# Antibody variants against a CheY-like receiver domain

The binder covers a mostly helical surface where hydrophobic side chains lie among charged ones. This surface belongs to a Pseudomonadota response regulator containing a CheY-like receiver domain and an AraC-type DNA-binding domain.

Target sequence: MASPLLLIVDDSKMARMMIAHIVRDLRPDWRLAEAANGAEALTMLEQEPPSLVSMDINMPGMSGLEVAGRIRLHYPEIRIVLCTANIQDAVRKTAEKAGVKFVAKPITPASVARMVALFEE

Starting antibody Fv: VH: QVQLQESGPGLVKPSETLSLTCTVSGFTVSKEIWHWVRQAPGKGLEWLGVILKNGETFYNTPFTSRLTISVDTSKNQFSLKLSSVTAADTAVYYCARDLLFYFSHWGQGTLVTVSS VL: EIVLTQSPDFQSVTPKEKVTITCRASQSGGLIIHWYQQKPDQSPKLLIKHNSVLQSGIPSRFSGSGSGTDFTLTINSLEAEDAATYYCQQNSNFNVTFGQGTKLEIK

Predicted structure:
């Protein structure tokens, strides 16, 4: 199996850098790409569909929930983990958007390790 | 080379069923998302409906009782049926491929006239 | 249903001028707008996807911008070949709508 491509979607460059750094430590064989918003993420999927997406739920413009739904419609095989400050609220809101998983913010080595574990289930 | 080609009768009588087929090359029809869009002469674009990869369909509200979109995987085609047509259904009909919520490919369009 | 209202309905413009076409949505909330060009007797042609991303093969004089309820297509140095009708489009929960169109004529 080819090495996974993880697309990191977050409007915060610092958050993307932290996730990328920790993922490189945990899974040095994974390839990484970044997007700063939903429109950029959708554009990058056309170029090279990732197998894995890390998605901040709160972004300007289109929310991470809406972007995740659009991705899953066209690429149901892509595994998506949403980063949220409130997992219980996010779970309630996703009753209509099956097939996504969640990790809690803030971004830490523990939360990214949880994210990697969810991608590998 | 990707191509979408509409085909079907150019003339349909009122109260009958308009039936069109879109022949797809360059994609496997069951692995993509397909729409029908029409344009009455001198008017704008009007979305009719979509068929998803799993066969699920969604139709624009005015057409829900009259419109059927289906896929024929053996011929690599998808189809439109619009029942009980009137002169208001005279239009150029386009098939189109959906990619991430925009239309990446369009057929050339086929004019269907509804007239006695 | 989200209604897209374009402005203007038509405009006659001189080559090399800047042209701005607006698309206003009846509701806000994370809309993504795409823009198409249609010449007489032709199928629509994608110009701009995802609000602002230029489609491959489209001249760089075309650009898109906007957010919320207000979106624009800009042609920065109009050429004679740009005479066409332009449409904005959105897709929300499998309900697709188009703007009514903007016709550009070149003088």

All structures and binding effects here are computed, not measured. Numbering is sequential along each chain. Binder residues are marked heavy or light, and unmarked residues are the target's. Each variant is built on and compared with the working design, the best so far.

## Heavy K53P

Does heavy K53P outperform the starting design?

Prediction: Yes, by a wide margin, and it becomes the working design. The CDR-H2 lysine hydrogen-bonds to the H74 backbone, whereas proline makes no steady contact. Heavy D98, however, trades its hydrogen bond to H74 for a salt bridge with R70, and heavy F101 shifts onto L42. Proline may help indirectly by constraining its loop.

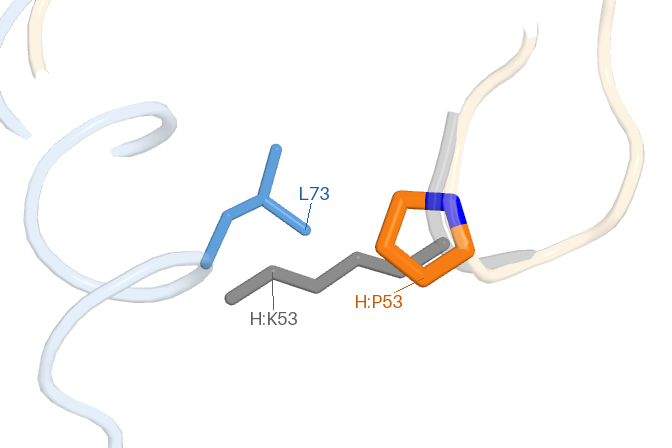
Heavy K53P near L73, with the old binder overlaid on the new pose, the old side chain gray, the new orange and the target blue. In every panel, a dashed line is a polar contact in that particular model; a bond that most other predictions lack is treated as absent in the text.

## Heavy P53I/light N93Y

Does heavy P53I/light N93Y weaken or strengthen the grip?

Prediction: It weakens it greatly, so the working design stands. Isoleucine only grazes L73 and H74, while the CDR-L3 tyrosine packs against E66. The salt bridge from heavy D98 to R70 disappears, which fits an organising role for proline, although either mutation could be responsible.

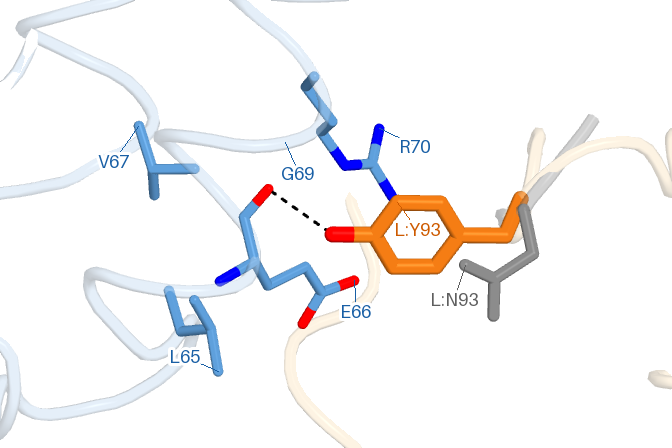
Light N93Y near E66 and R70, with the old binder overlaid on the new pose.

## Heavy F101I/light G29V/light N93Y

How does heavy F101I/light G29V/light N93Y affect binding?

Prediction: Binding is severely impaired, and the variant is dropped. Beforehand, heavy F101 in CDR-H3 lies against L42, M62, E66 and R70, light G29 skims G61, and the light N93 backbone bonds to E66. The variant cannot be placed reliably, so its contacts offer no explanation.

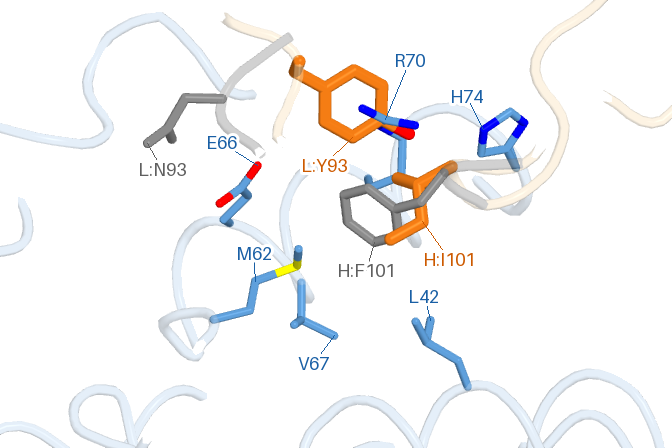
Heavy F101I/light N93Y overlaid on the earlier pose, near L42, M62, E66 and R70.

## Heavy L100V/light I32L/light F94S

Does heavy L100V/light I32L/light F94S beat the working design?

Prediction: No, it falls far short and is set aside. Heavy L100 in CDR-H3 reaches L42, E46, H74 and Y75. The shorter valine keeps only L42 and H74 and loses the backbone hydrogen bond to H74. Light S94 gives up packing against R70, and light L32 trades G38 for L42. Reduced packing is a plausible cause.

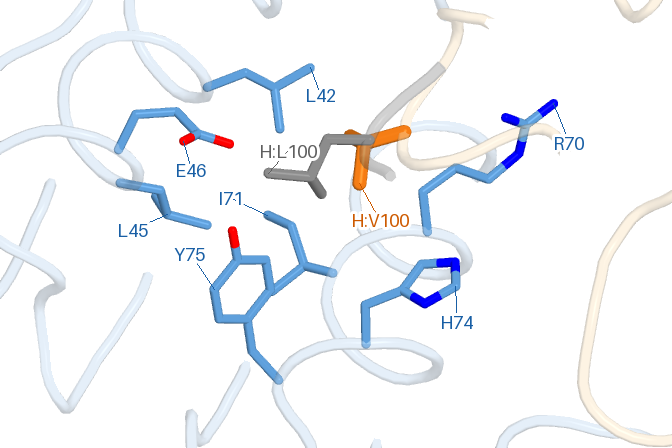
Heavy L100V among L42, E46, H74 and Y75.

## Heavy F101T/light V53T

Does heavy F101T/light V53T loosen or tighten the hold?

Prediction: It tightens it, and both mutations carry forward. Heavy T101 keeps M62 and R70 but loses L42 and E66. In CDR-L2, light T53 preserves valine's packing against T43 and adds a hydrogen bond, while light H50 also bonds to T43. These polar gains may outweigh the lost packing.

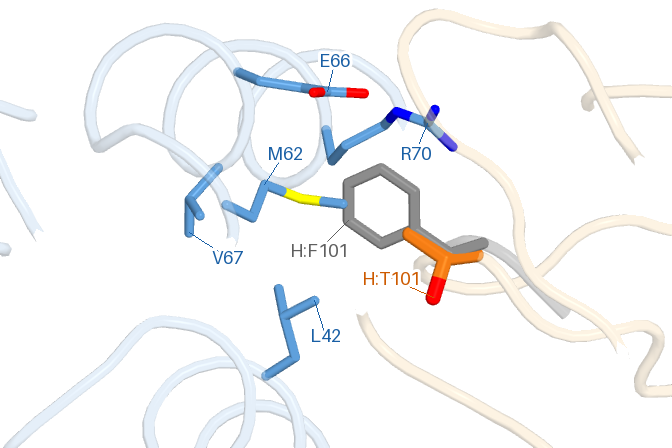
Heavy F101T beside L42, M62, E66 and R70.

## Heavy P53I/heavy Y102N

What is the binding outcome of heavy P53I/heavy Y102N?

Prediction: Binding is much poorer, and neither mutation is kept. Heavy Y102 in CDR-H3 packs against E46 and hydrogen-bonds to it, whereas the shorter asparagine has no stable contact. Proline and isoleucine both just brush L73. Losing the tyrosine's contacts probably hurts, but removing proline may contribute.

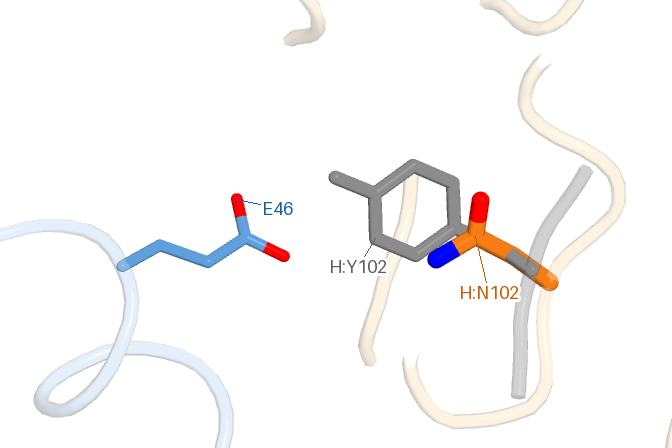
Heavy Y102N beside E46.

## Heavy I33V/heavy D98E/light N91D

Is heavy I33V/heavy D98E/light N91D a better binder than the working design?

Prediction: Yes, and it takes over. The longer heavy E98 keeps the R70 salt bridge while also packing against and hydrogen-bonding to H74. Light D91 replaces hydrogen bonds to R70 with a salt bridge, and heavy V33 in CDR-H1 still covers L73 and H74. Elsewhere, heavy E56 pairs with K97. Better charge pairing may explain the gain, though no mutation is isolated.

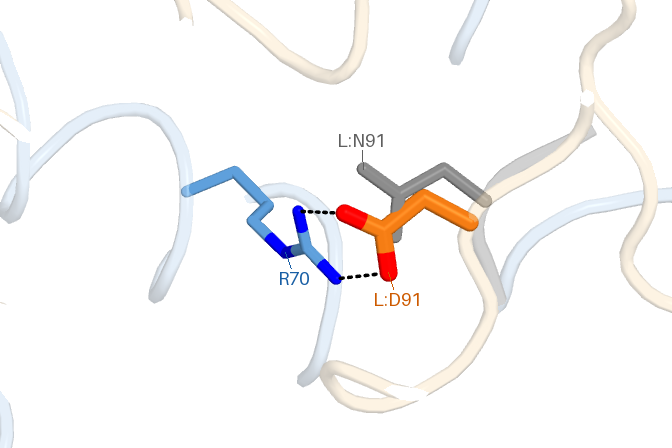
Light N91D beside R70.

## Heavy T101L/light G29S/light N93R

Is the grip weaker or stronger with heavy T101L/light G29S/light N93R?

Prediction: It is essentially unchanged, and the working design stays. Leucine adds packing against L42 and M62, without a net benefit in this combination. Light S29 skims G61 as glycine does, and light R93 keeps the backbone hydrogen bond to E66.

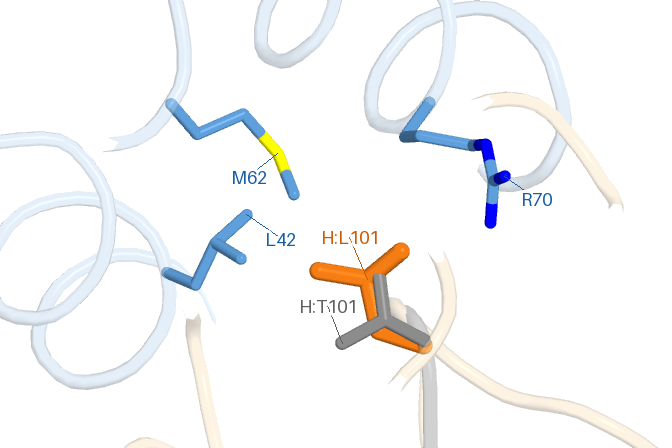
Heavy T101L beside L42, M62 and R70.

## Heavy Y102R/light S92K

What does heavy Y102R/light S92K do to binding?

Prediction: It impairs binding and is not retained. Arginine forms a salt bridge with E46 in place of tyrosine's hydrogen bond and packing. Light K92, like serine, scarcely meets E66 and R70, and heavy E56 loses K97. A charge pair may be a poor substitute for the aromatic ring, or lysine may be unwelcome near R70.

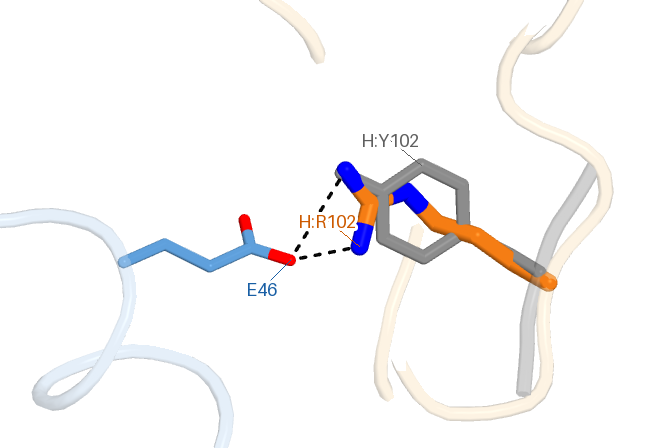
Heavy Y102R beside E46.

## Light N93Q

Does light N93Q outperform the working design?

Prediction: No, the two are on par, and asparagine stays. Both residues hydrogen-bond to E66 through their backbone, which probably explains why a longer side chain matters little.

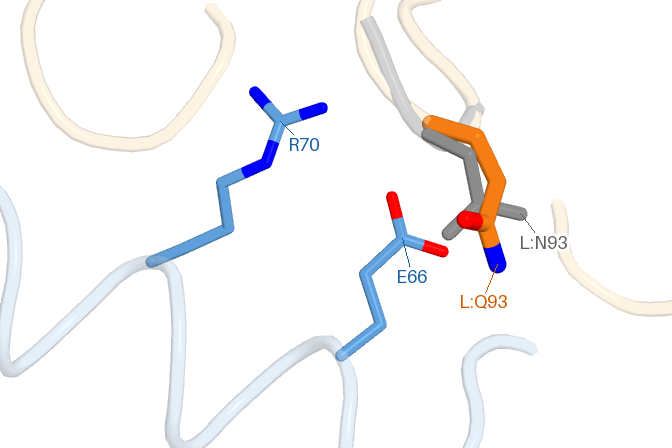
Light N93Q near E66 and R70.

## Heavy V33I/heavy E56K/light N93G

Does heavy V33I/heavy E56K/light N93G weaken or strengthen binding?

Prediction: It weakens binding and is dropped. Charge reversal at heavy E56 in CDR-H2 removes the salt bridge with K97, and heavy E98 loses its hydrogen bond to H74. Heavy I33 and light G93 preserve their predecessors' contacts, making the reversal the likeliest cause, though it is not tested alone.

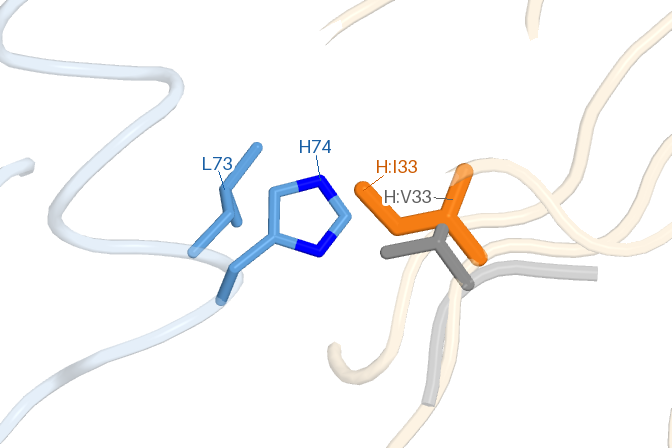
Heavy V33I beside L73 and H74.

## Heavy V33Y/light N51H/light F94Q

How does binding respond to heavy V33Y/light N51H/light F94Q?

Prediction: It deteriorates sharply, so the working design stands. There, heavy V33 rests on L73 and H74, light F94 rests on R70 and L73, and light N51 grazes A39. The variant has no trustworthy modelled placement, so crowding by tyrosine or loss of phenylalanine's packing remains conjecture.

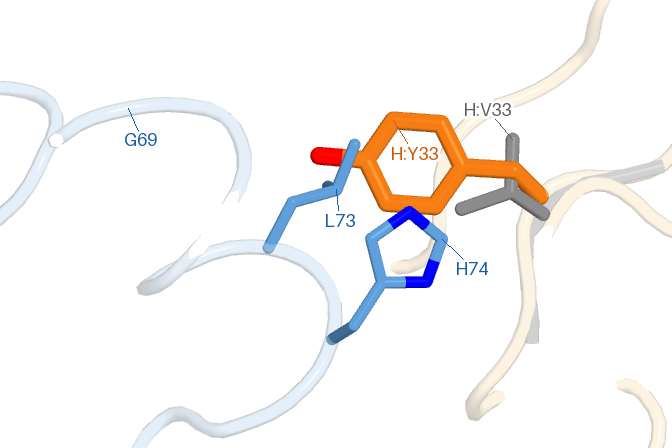
Heavy V33Y overlaid on the earlier pose, near G69, L73 and H74.

## Heavy T101F/light D91N

Does heavy T101F/light D91N improve on the working design?

Prediction: Yes, and both reversions carry forward. Phenylalanine spans L42, M62, E66 and R70, where threonine meets only R70. Light N91 holds R70 by a hydrogen bond instead of a salt bridge, while heavy L99 gains Y75 and heavy L100 gains I71. Broader packing plausibly drives the gain. Heavy F101T and light N91D may therefore have owed their earlier success to accompanying mutations.

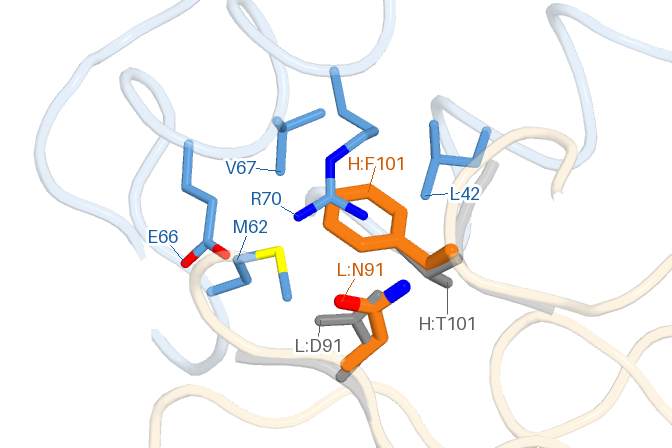
Heavy T101F/light D91N near L42, M62, E66 and R70.

## Heavy L100E/light T53H

Does heavy L100E/light T53H loosen or tighten the grip?

Prediction: It loosens it greatly and is set aside. Glutamate hydrogen-bonds to Y75 but stops packing against I71 and H74, and it brings negative charge close to E46. Light H53 loses threonine's hydrogen bond to T43. Repulsion in a largely hydrophobic site probably compounds that loss.

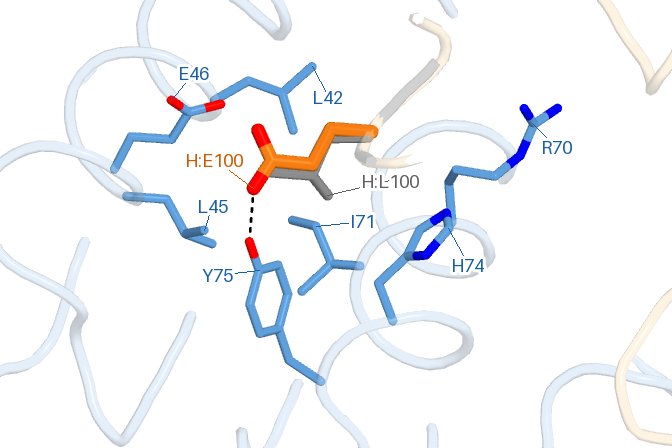
Heavy L100E among L42, E46, I71, H74 and Y75.

## Heavy L99A/light L31Y

What is the binding outcome of heavy L99A/light L31Y?

Prediction: Binding is about the same, and neither mutation is adopted. In CDR-H3, alanine gives up packing against H74 and Y75 but gains a backbone hydrogen bond to H74, perhaps in compensation. In CDR-L1, tyrosine loses only leucine's marginal contact with G61 and M62.

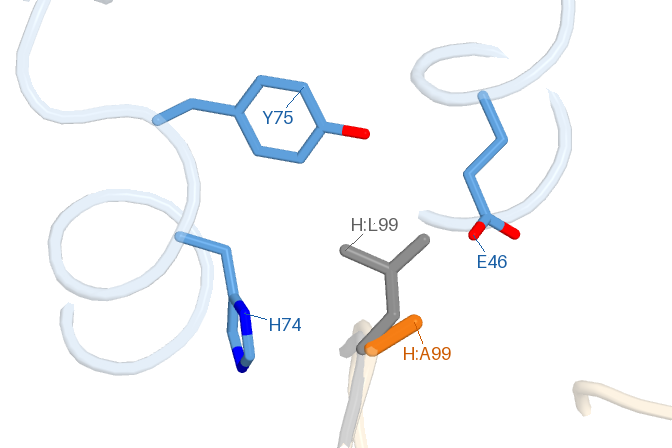
Heavy L99A near E46, H74 and Y75.

## Heavy L100Y

Does heavy L100Y bind better than the working design?

Prediction: No, it underperforms, and leucine stays. Tyrosine keeps leucine's contacts and adds L45, while heavy L99 loses Y75. The contacts do not clearly explain the decline, but the larger, more polar ring may fit less comfortably.

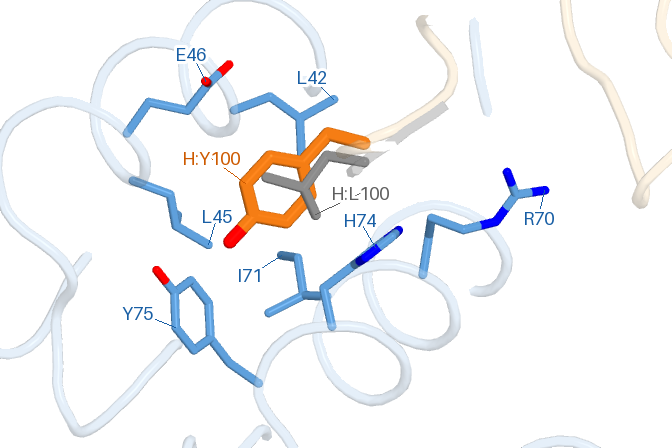
Heavy L100Y among L42, L45, E46, I71, H74 and Y75.

## Heavy E56D/heavy F101N

Is the hold weaker or stronger with heavy E56D/heavy F101N?

Prediction: It is weaker, and the variant is dropped. Aspartate preserves the K97 salt bridge, but asparagine only brushes L42, M62, R70 and H74. Heavy E98 also loses its hydrogen bond to H74. The missing aromatic packing is the likelier cause.

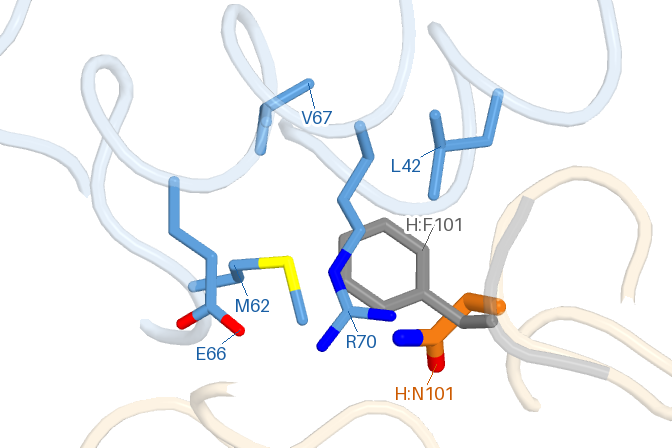
Heavy F101N beside L42, M62, E66 and R70.

## What this target wants from a binder

The best design overall carries heavy I33V/heavy K53P/heavy D98E/light V53T and is predicted to bind far better than the start.

Final sequence: VH: QVQLQESGPGLVKPSETLSLTCTVSGFTVSKEVWHWVRQAPGKGLEWLGVILPNGETFYNTPFTSRLTISVDTSKNQFSLKLSSVTAADTAVYYCARELLFYFSHWGQGTLVTVSS VL: EIVLTQSPDFQSVTPKEKVTITCRASQSGGLIIHWYQQKPDQSPKLLIKHNSTLQSGIPSRFSGSGSGTDFTLTINSLEAEDAATYYCQQNSNFNVTFGQGTKLEIK

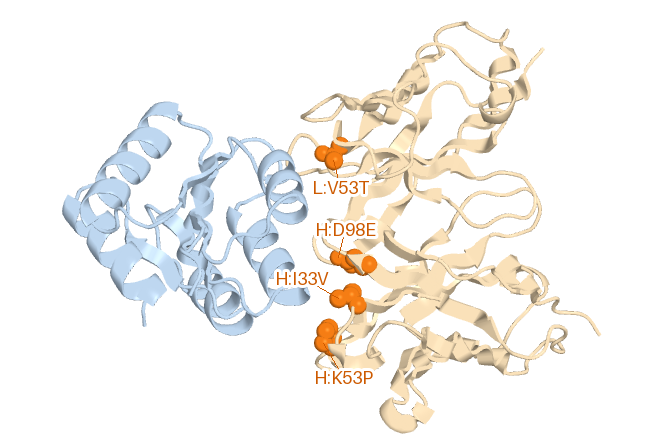
The whole final complex, with the target pale blue, the binder pale orange and side chains that differ from the start as orange spheres.

The predictions favor a hydrophobic CDR-H3 core: heavy L100 among L42, I71, H74 and Y75, heavy F101 across L42, M62 and R70, and heavy Y102 against E46. Heavy position 101 has some latitude, since threonine and leucine both serve in certain combinations. Proline at heavy position 53 is the only gain isolated by a single mutation, and it probably acts through loop shape.

Around this core, they favor acidic residues at heavy positions 98 and 56, facing R70 and K97, and hydrogen bonds from light T53 to T43 and light N91 to R70. Compact heavy V33 and aromatic light F94 cover L73. Heavy position 99 and light position 93 appear more tolerant, although both variants with light Y93 fare very poorly.

The predictions argue against tyrosine at heavy position 100. On the less direct evidence of combined mutations, they also discourage a shorter or acidic residue there, a positive charge facing K97, and replacing heavy P53, heavy Y102 or light F94.